Engineer: The target is a bacterial arsenical resistance operon repressor: MTWSLPSPLPRHVAELIAARFAAFADPLRLQILDELRREGELSVGELVERLAATQQNVSKHLSVLLQRGVVSRRKQGTRALYRIADPYVLEMCELVCGSLQREIDALVRLVAGESPDVAGSSTASSRRLVGRPAPRANGEQPPAGGGRR

The starting minibinder is: GKKKEKVIKYVDEAGERLIENFNKSFAETNGTELDVLLLFELYYLIERDAFISFVYDNLEVNMDEMDEFMDIFNKKMKEVKKQLLKAWEESQ

The predicted pose of the binder on its target:
């Protein structure tokens, strides 16, 4: 069974496809979806609290998601509870996250796979740009590595 | 009240923008009924997101008010869709 869009892809069809992807091209909206995936259902107030975002902004993104059918809403007393309603959204997000995870894994190996014998990677003073590694005082070393991943 | 008047004005302008943008894009299609439906859907999605942003960015609303304003928006957009389909049918 197949469906087919016109080929070559007309501009207005390509714009419709792009608009579907654009529904997810916002970090707060992705964070909202992730919270709903993990928790099942949440109110605006709970999302505001978990994400440290404004109620206005959370409500705006939920309205967009609701109107696109990505989430559904049910009333509970004076609150509205939102949940993911479109299983294809979750599948698409998983594919993108898997691709990103592979890229992150490769970067982690690159950093960790530097010379294997870096005994003092030097670090005596790790760089400040690592955000003052909360942790550990001032000595930091690059991960050792042999150049393999 | 004044919120509703602003919403109605915005919604009328959104309908006019949709028709204008539709006509520009439609000239570059094969002119089929499916092209009408797909172009309407495209500009409807664009205008819907802009309307939601307009409301939340400029008006203080609760959920019931937002639902009412979405109904106003969607009623107008259904009228616009019907108008475009009728114009297409008459041009065949």
């Amino acid at each position: 069974m197949t469906w087919s869009l016109p080929s070559p892809l007309p501009r207005h069809v390509a714009e419709l496809i792009a608009a579907r992807f654009a529904a997810f091209a916002d970090p707060l909206r992705l964070q909202i979806l992730d919270e709903l995936r993990r928790e099942g259902e949440l109110s605006v107030g709970e999302l505001v609290e978990r994400l440290a975002a404004t109620q206005q902004n959370v409500s705006k993104h939920l309205s967009v998601l609701l109107q696109r059918g990505v989430v559904s809403r049910r009333k509970q007393g004076t609150r509205a509870l939102y949940r993911i309603a479109d299983p294809y959204v979750l599948e698409m997000c998983e594919l993108v996250c898997g691709s990103l995870q592979r890229e992150i894994d490769a970067l982690v190996r690159l950093v960790a796979g530097e010379s294997p014998d870096v005994a003092g990677s030097s670090t005596a003073s790790s760089r400040r740009l690592v955000g003052r590694p909360a942790p550990r005082a001032n000595g930091e070393q690059p991960p050792a590595g042999g150049g393999r991943r | 009240g004044k919120k509703k008047e602003k919403v109605i004005k915005y919604v009328d302008e959104a309908g006019e923008r949709l028709i204008e943008n539709f006509n520009k894009s439609f000239a570059e299609t094969n002119g089929t009924e499916l092209d009408v439906l797909l172009l309407f859907e495209l500009y409807y999605l664009i205008e819907r997101d802009a309307f939601i942003s307009f409301v939340y960015d400029n008006l203080e609303v609760n959920m019931d008010e937002m639902d009412e304003f979405m109904d106003i928006f969607n009623k107008k957009m259904k009228e616009v869709k019907k108008q475009l389909l009728k114009a297409w049918e008459e041009s065949q």

Analyst: All structures here are computed, and each effect on binding is a judgement from a predicted interface, not a measurement.

Engineer: What does Leu39Asn+Glu41Met+Leu42Asn do to the binder? On its second helix, Leu39 rests against target His12, Glu41 against target Leu16, and Leu42 against target Glu15 and Leu16.

Analyst: The modelled interface holds about level, so the starting design stays as the template. Met41 still meets target Leu16, while Asn42 hydrogen-bonds to target Glu15 and the backbone of His12 and Leu16. Asn39 only grazes target His12, and binder Thr29 leaves it. The new bonds may offset the lost packing.

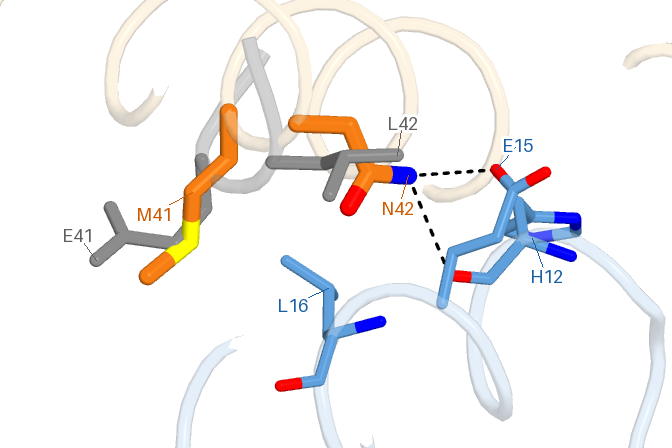
Leu42Asn and Glu41Met near target His12, Glu15 and Leu16, with old side chains gray, new ones orange and target residues blue. The close-ups each come from a single predicted structure, whose polar contacts are dashed; some don't hold up in repeat predictions, and the text doesn't count them.

Engineer: And Arg48Gln+Asn62Asp? Binder Arg48 lies against target Gln67 and hydrogen-bonds to its backbone, close to target Arg68. Asn62, in a binder loop, has no steady partner.

Analyst: The modelled interface improves, and this mutant becomes the template. Gln48 stays against target Gln67 without the backbone bond, and Asp62 makes no lasting contact. Removing a positive charge beside target Arg68 plausibly relieves repulsion, though either substitution could be responsible.

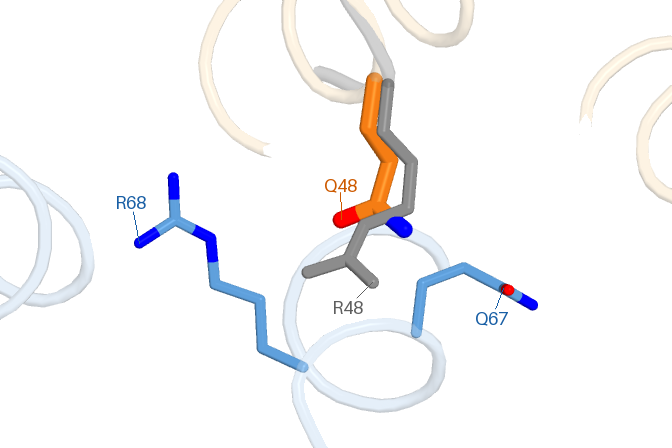
Arg48Gln beside target Gln67 and Arg68.

Engineer: What about Ile52Lys? Ile52, on the binder's second helix, sits against target Ser63 and Val64.

Analyst: The modelled interface deteriorates sharply, and the binder can no longer be placed with confidence. Lysine probably brings a charge where a compact hydrophobic side chain fits against the target helix.

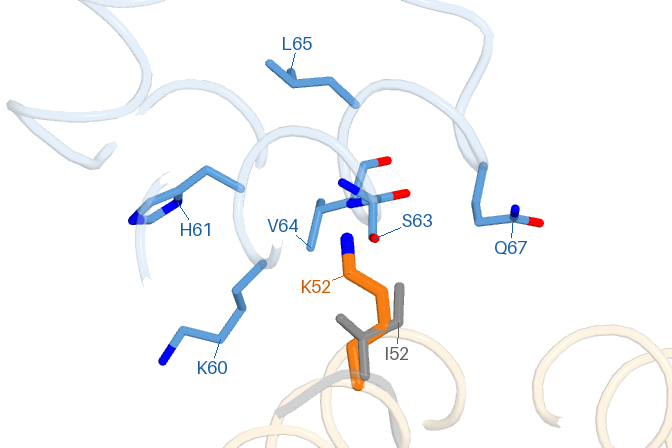
Ile52Lys laid onto the template's pose, near target Lys60, Ser63, Val64 and Gln67.

Engineer: How does Asp35Ser+Tyr56Thr+Asn74Ser fare? Binder Asp35 hydrogen-bonds to target His12. Binder Tyr56 lies along target Ser59 and Lys60, with hydrogen bonds to target Ser63 and, through backbone, Gln56. Binder Asn74 just brushes target Gln67.

Analyst: There is a large deterioration, with no reliable binding arrangement predicted. Threonine cannot span the surface that tyrosine covers, which is a likely cause, but the other substitutions may contribute.

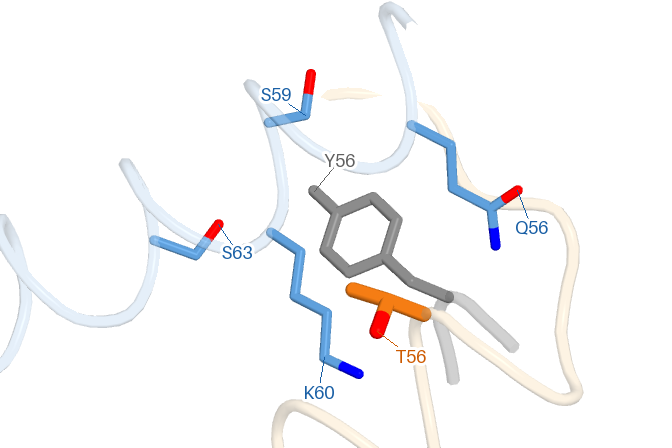
Tyr56Thr with target Gln56, Ser59, Lys60 and Ser63.

Engineer: On the binder's third helix, Asp67 forms a salt bridge with Arg73 on a target strand. What happens with Asp67Leu?

Analyst: The modelled interface deteriorates. Leu67 leans on target Arg73, and binder Asp64 takes up a salt bridge with that arginine. Binder Met63 gains target Ser59 but loses Ala80. The replacement contacts apparently fall short of the original charge pair.

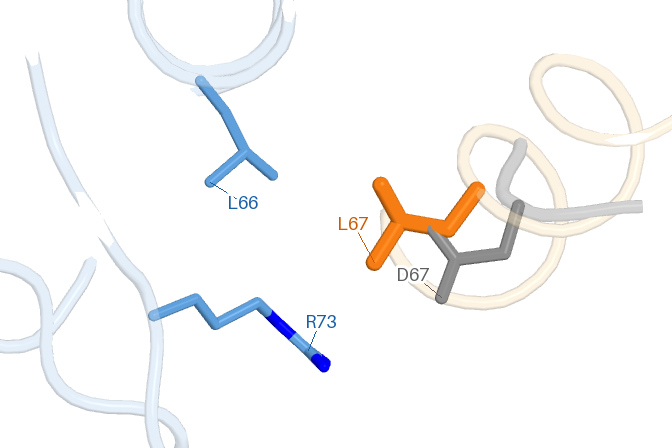
Asp67Leu near target Leu66 and Arg73.

Engineer: Take Leu42Lys+Leu45Gly+Met70Ser. Binder Leu42 touches target Glu15 and Leu16, Leu45 lies against target Arg68, and Met70 against target Gln67.

Analyst: This mutant's modelled interface deteriorates badly. Lys42 keeps its neighbors and adds a salt bridge to target Glu15, but Gly45 has no stable contact and Ser70 scarcely reaches target Gln67. Losing hydrophobic bulk probably outweighs the new charge pair, and glycine may also loosen the helix.

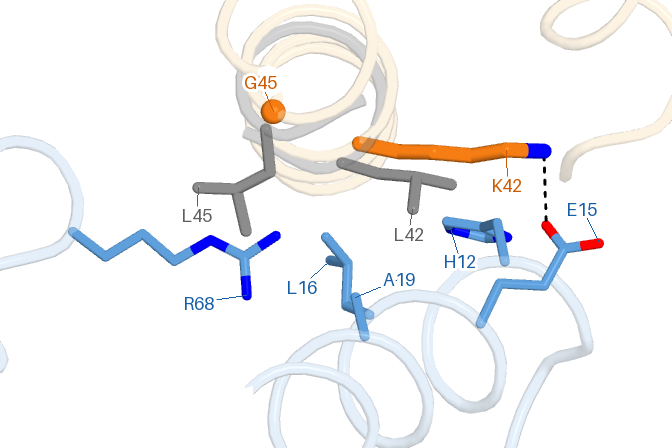
Leu42Lys and Leu45Gly near target Glu15, Leu16, Ala19 and Arg68.

Engineer: What of Thr29Pro+Leu45Tyr+Asp67Gln? Thr29, in a binder loop, touches target His12. Leu45 meets target Arg68, and Asp67 pairs with target Arg73.

Analyst: A steep deterioration follows. Pro29 loses target His12, Tyr45 contacts target Leu16 in place of Arg68, and binder Gln67 offers target Arg73 a hydrogen bond without the opposite charge. Each change gives something up, so the blame cannot be pinned on one.

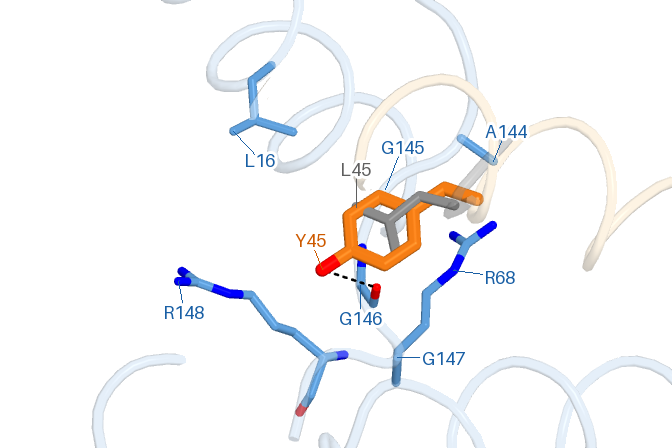
Leu45Tyr with target Leu16, Arg68 and the tail from Ala144 to Arg148.

Engineer: And Asn74Lys alone? Asn74, on the binder's third helix, is only just within reach of target Gln67.

Analyst: Here the modelled interface improves, and Lys74 is carried into the template. It hydrogen-bonds to target Gln67, presumably because the longer side chain closes the gap. Binder Ile52 also regains contact with that glutamine and binder Met63 with target Lys75, although binder Leu34 leaves target Trp3.

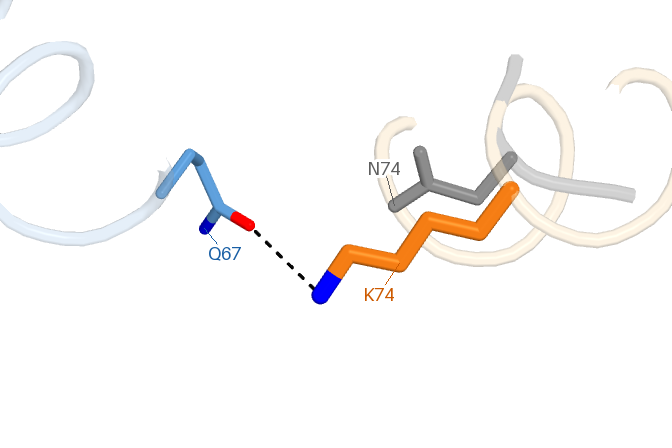
Asn74Lys beside target Gln67.

Engineer: How about Ser53Asp+Met63Tyr+Asp67Trp? Binder Ser53 skims target Lys60. Binder Met63 lies among target Arg73, Lys75 and Ala80, and Asp67 now forms salt bridges with both of those basic residues.

Analyst: The modelled interface deteriorates markedly. Asp53 gains a salt bridge to target Lys60, but Tyr63 retains only target Arg73, and Trp67 hardly meets target Leu66 and Gln67. Bulky rings seem a poor replacement for flexible methionine and an acid at this positive patch.

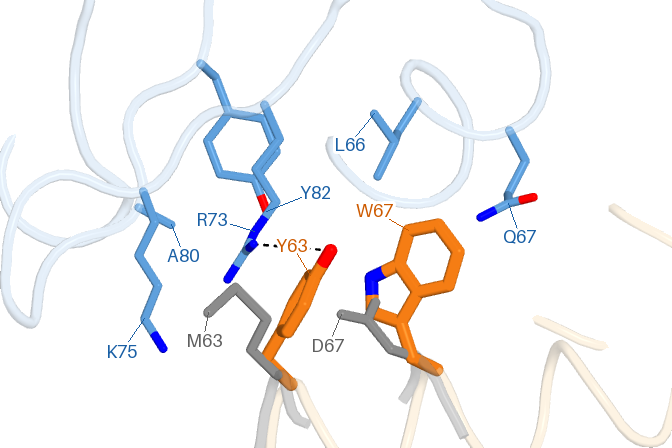
Met63Tyr and Asp67Trp near target Gln67, Arg73, Lys75 and Ala80.

Engineer: What does Leu45Met+Ile52Ser give? Binder Leu45 rests on target Arg68, and Ile52 on target Ser63, Val64 and Gln67.

Analyst: It gives a far poorer modelled interface. Met45 shifts to target Leu16. Ser52 gives up the isoleucine's packing and hydrogen-bonds to target Ser63, while binder Tyr56 loses its own bond to that serine. Swapping one bond for another would leave the lost packing unpaid, though the methionine may cost something too.

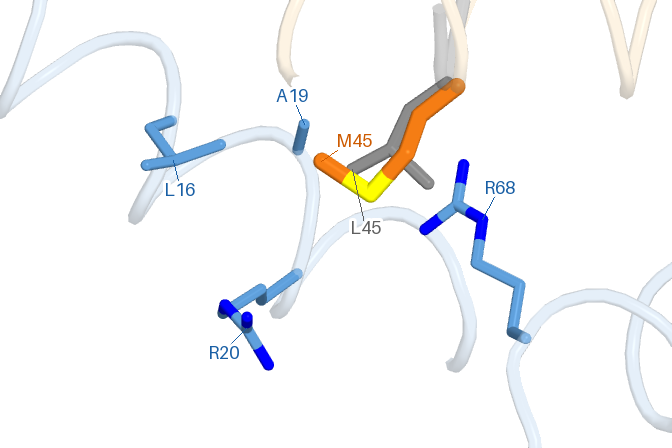
Leu45Met among target Leu16, Ala19, Arg20 and Arg68.

Engineer: Asp49, on the binder's second helix, has a salt bridge with target Arg68. What does Asp49Arg do?

Analyst: The modelled interface deteriorates severely. Arg49 touches target Val64, but the salt bridge is gone and the new positive charge sits near target Arg29. Attraction has probably turned into repulsion, which a new backbone hydrogen bond between binder Leu45 and target Arg68 does not offset.

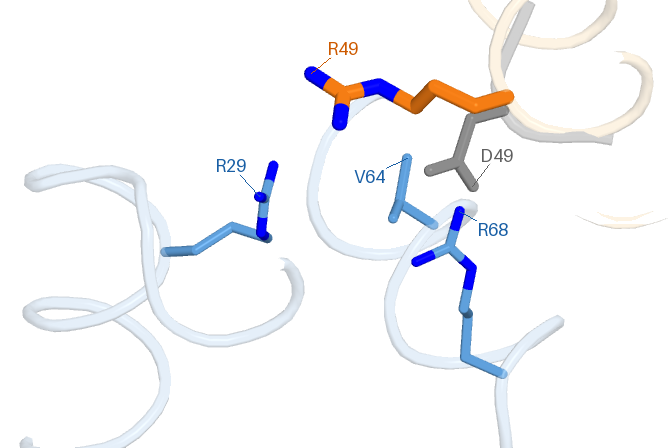
Asp49Arg with target Arg29, Val64 and Arg68.

Engineer: And Leu45Lys by itself, at the binder leucine that lies against target Arg68?

Analyst: That causes a large deterioration. Lys45 keeps only a faint contact with the arginine. Leucine likely fits against the hydrocarbon part of that side chain, whereas lysine fits less well and brings a like charge.

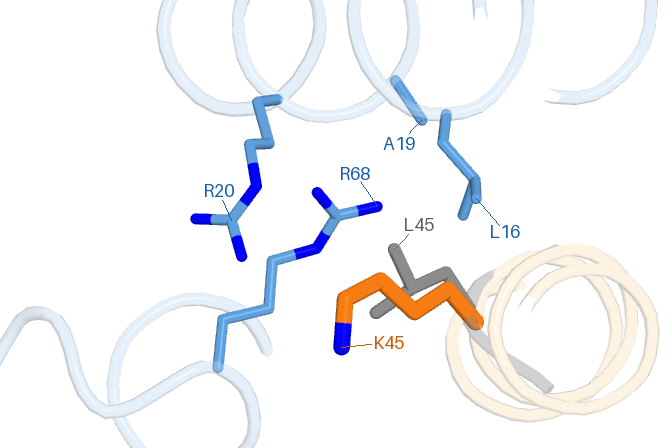
Leu45Lys near target Leu16, Ala19, Arg20 and Arg68.

Engineer: What about Leu42Trp? Binder Leu42 sits against target Glu15 and Leu16.

Analyst: The modelled interface deteriorates. Trp42 keeps both neighbors, reaches target Ala19 and hydrogen-bonds to target Glu15, so the contacts do not explain the result. Touching more of the target is no guarantee of stronger predicted binding.

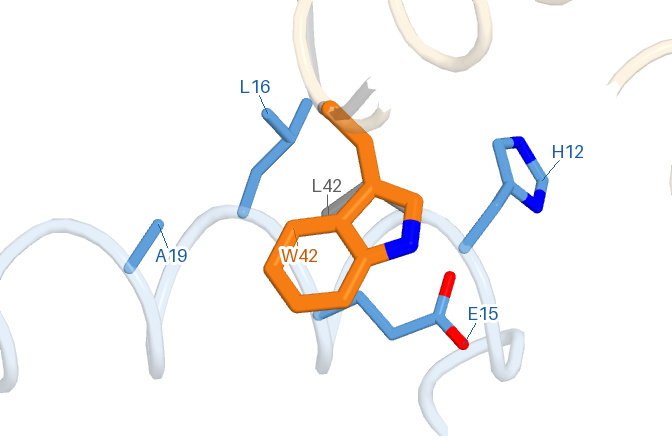
Leu42Trp with target His12, Glu15, Leu16 and Ala19.

Engineer: How does Asp49Leu fare, replacing the binder acid paired with target Arg68?

Analyst: The modelled interface deteriorates, though less than with arginine there. Leu49 settles against target Val64, and binder Leu45 gains target Ala19 and a backbone hydrogen bond with target Arg68. The comparison suggests that losing the salt bridge is costly and reversing the charge costs more.

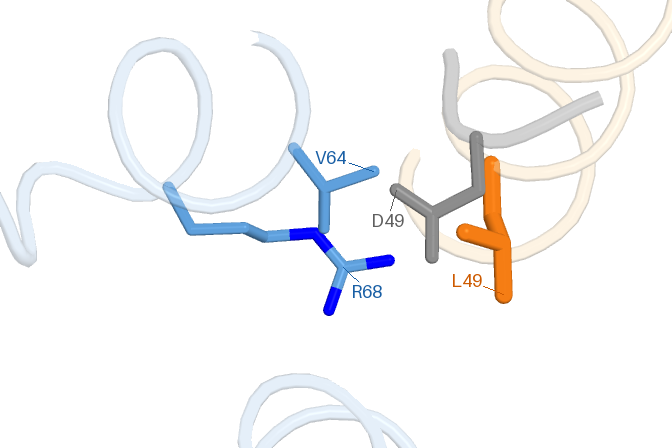
Asp49Leu near target Val64 and Arg68.

Engineer: Consider Phe22His+Asn30Gly+Ser53Asn. Phe22, on the binder's first helix, and Asn30, in a loop, have no steady target contact. Ser53 grazes target Lys60.

Analyst: This mutant improves the modelled interface and becomes the template. His22 and Gly30 still have no steady partner, and Asn53 remains at the fringe of target Lys60. Binder Leu34 returns to target Trp3, but it does that in several poorer mutants too. The contacts leave the gain unexplained, and no single substitution can be credited.

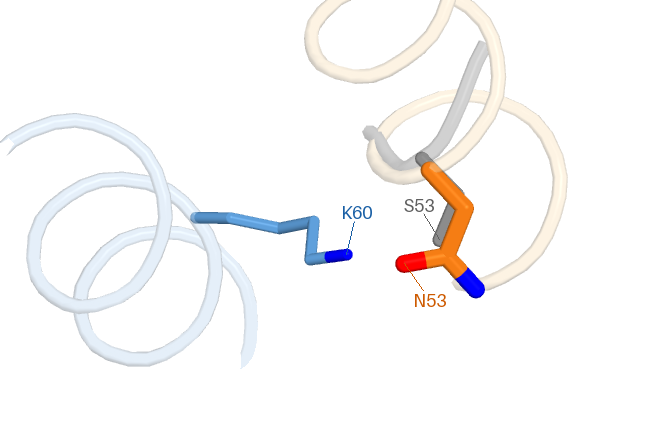
Ser53Asn beside target Lys60.

Engineer: And Glu28Lys+Leu45Lys+Gln48Ser? Binder Glu28 has no lasting partner, Leu45 lies against target Arg68, and Gln48 against target Gln67.

Analyst: The modelled interface deteriorates greatly. Lys28 finds no partner either, Lys45 and Ser48 only brush their target neighbors, and binder Glu41 loses target Leu16. Leu45Lys was very damaging alone, so it may account for much of this.

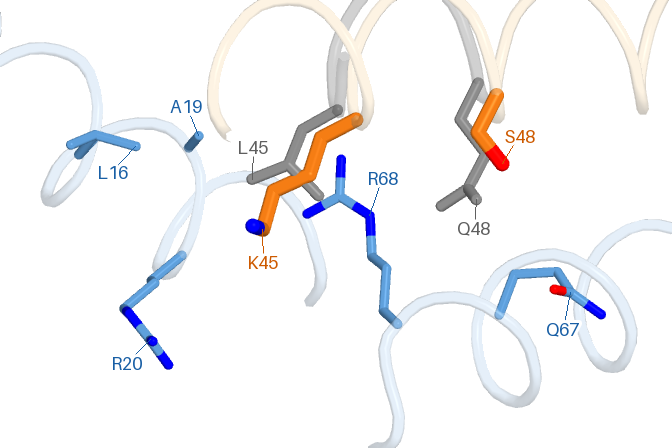
Leu45Lys and Gln48Ser near target Leu16, Arg20, Gln67 and Arg68.

Engineer: Met66, on the binder's third helix, makes slight contact with target Ser63. What does Met66Trp do?

Analyst: It brings a large deterioration. Trp66 makes fuller contact with target Ser63, but binder Met63 loses target Arg73 and Ala80. The bulky ring may wedge this helix away from the target's strands.

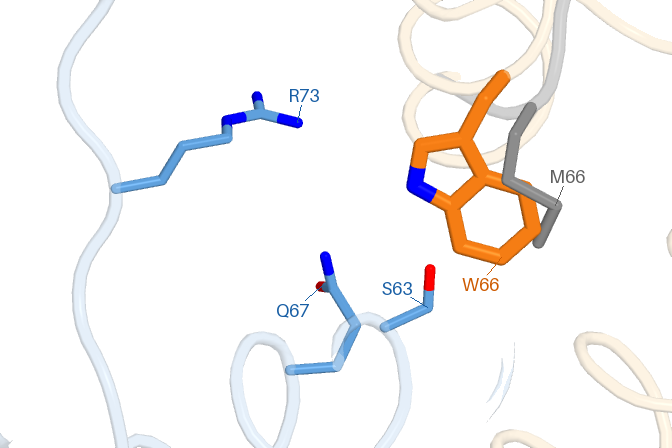
Met66Trp near target Ser63, Gln67 and Arg73.

Engineer: What about Leu45Glu+Tyr56Glu? Binder Leu45 meets target Arg68, while Tyr56 covers target Ser59 and Lys60 and hydrogen-bonds with target Gln56 and Ser63.

Analyst: The modelled interface deteriorates drastically, and the binder's placement becomes uncertain. Acids might seem to suit target Arg68 and Lys60, but these binder positions apparently depend on hydrophobic surface and shape. The separate costs are unknown.

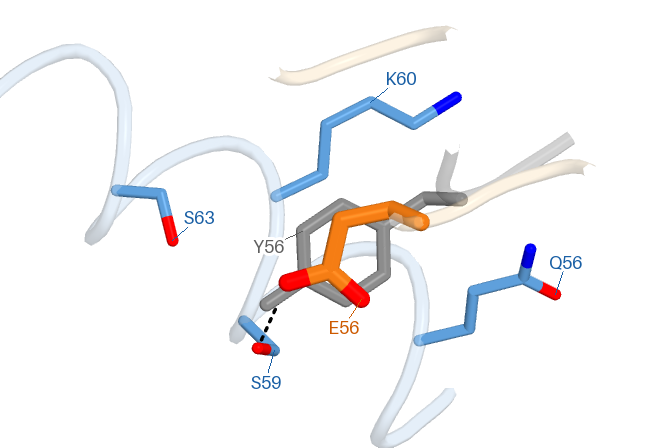
Tyr56Glu with target Gln56, Ser59, Lys60 and Ser63.

Engineer: Which design comes out best overall?

Analyst: The template carrying Phe22His+Asn30Gly+Arg48Gln+Ser53Asn+Asn62Asp+Asn74Lys. Its interface is confidently predicted and far better than the starting one.

Its sequence is: GKKKEKVIKYVDEAGERLIENHNKSFAETGGTELDVLLLFELYYLIEQDAFINFVYDNLEVDMDEMDEFMDIFKKKMKEVKKQLLKAWEESQ

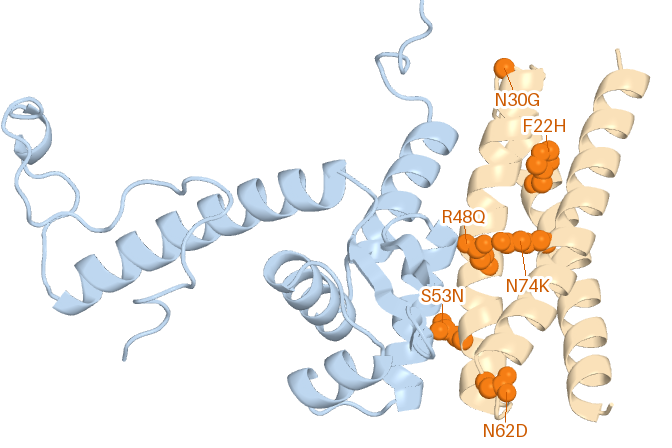
The whole final complex, with the target pale blue, the binder pale orange and side chains that differ from the start as orange spheres.

Engineer: So what does this target want from a binder?

Analyst: The predictions favor a hydrophobic helix face with well-placed acids around it. On the binder's second helix, that means Leu45 against target Arg68, Ile52 against target Ser63, Val64 and Gln67, and probably the ring of Tyr56 across target Ser59 and Lys60. Binder Asp49 is favored opposite target Arg68, and Asp67 opposite target Arg73. The best design also pairs binder Asp57 with target Lys60 and places Met63 against target Arg73 and Ala80.

Around target Gln67, the predictions favor binder Lys74 as a hydrogen-bond donor, alongside Met70 and a neutral Gln48, though neither of those was changed alone. The binder's contacts with target His12, Glu15 and Leu16 seem more tolerant of polar residues.

They disfavor positive charge at binder positions 45, 49 and 52, loss of the acid at 49 or 67, and tryptophan at 42 or 66. Here a new contact seldom makes up, in predicted binding, for a lost salt bridge or a well-fitted hydrophobic side chain.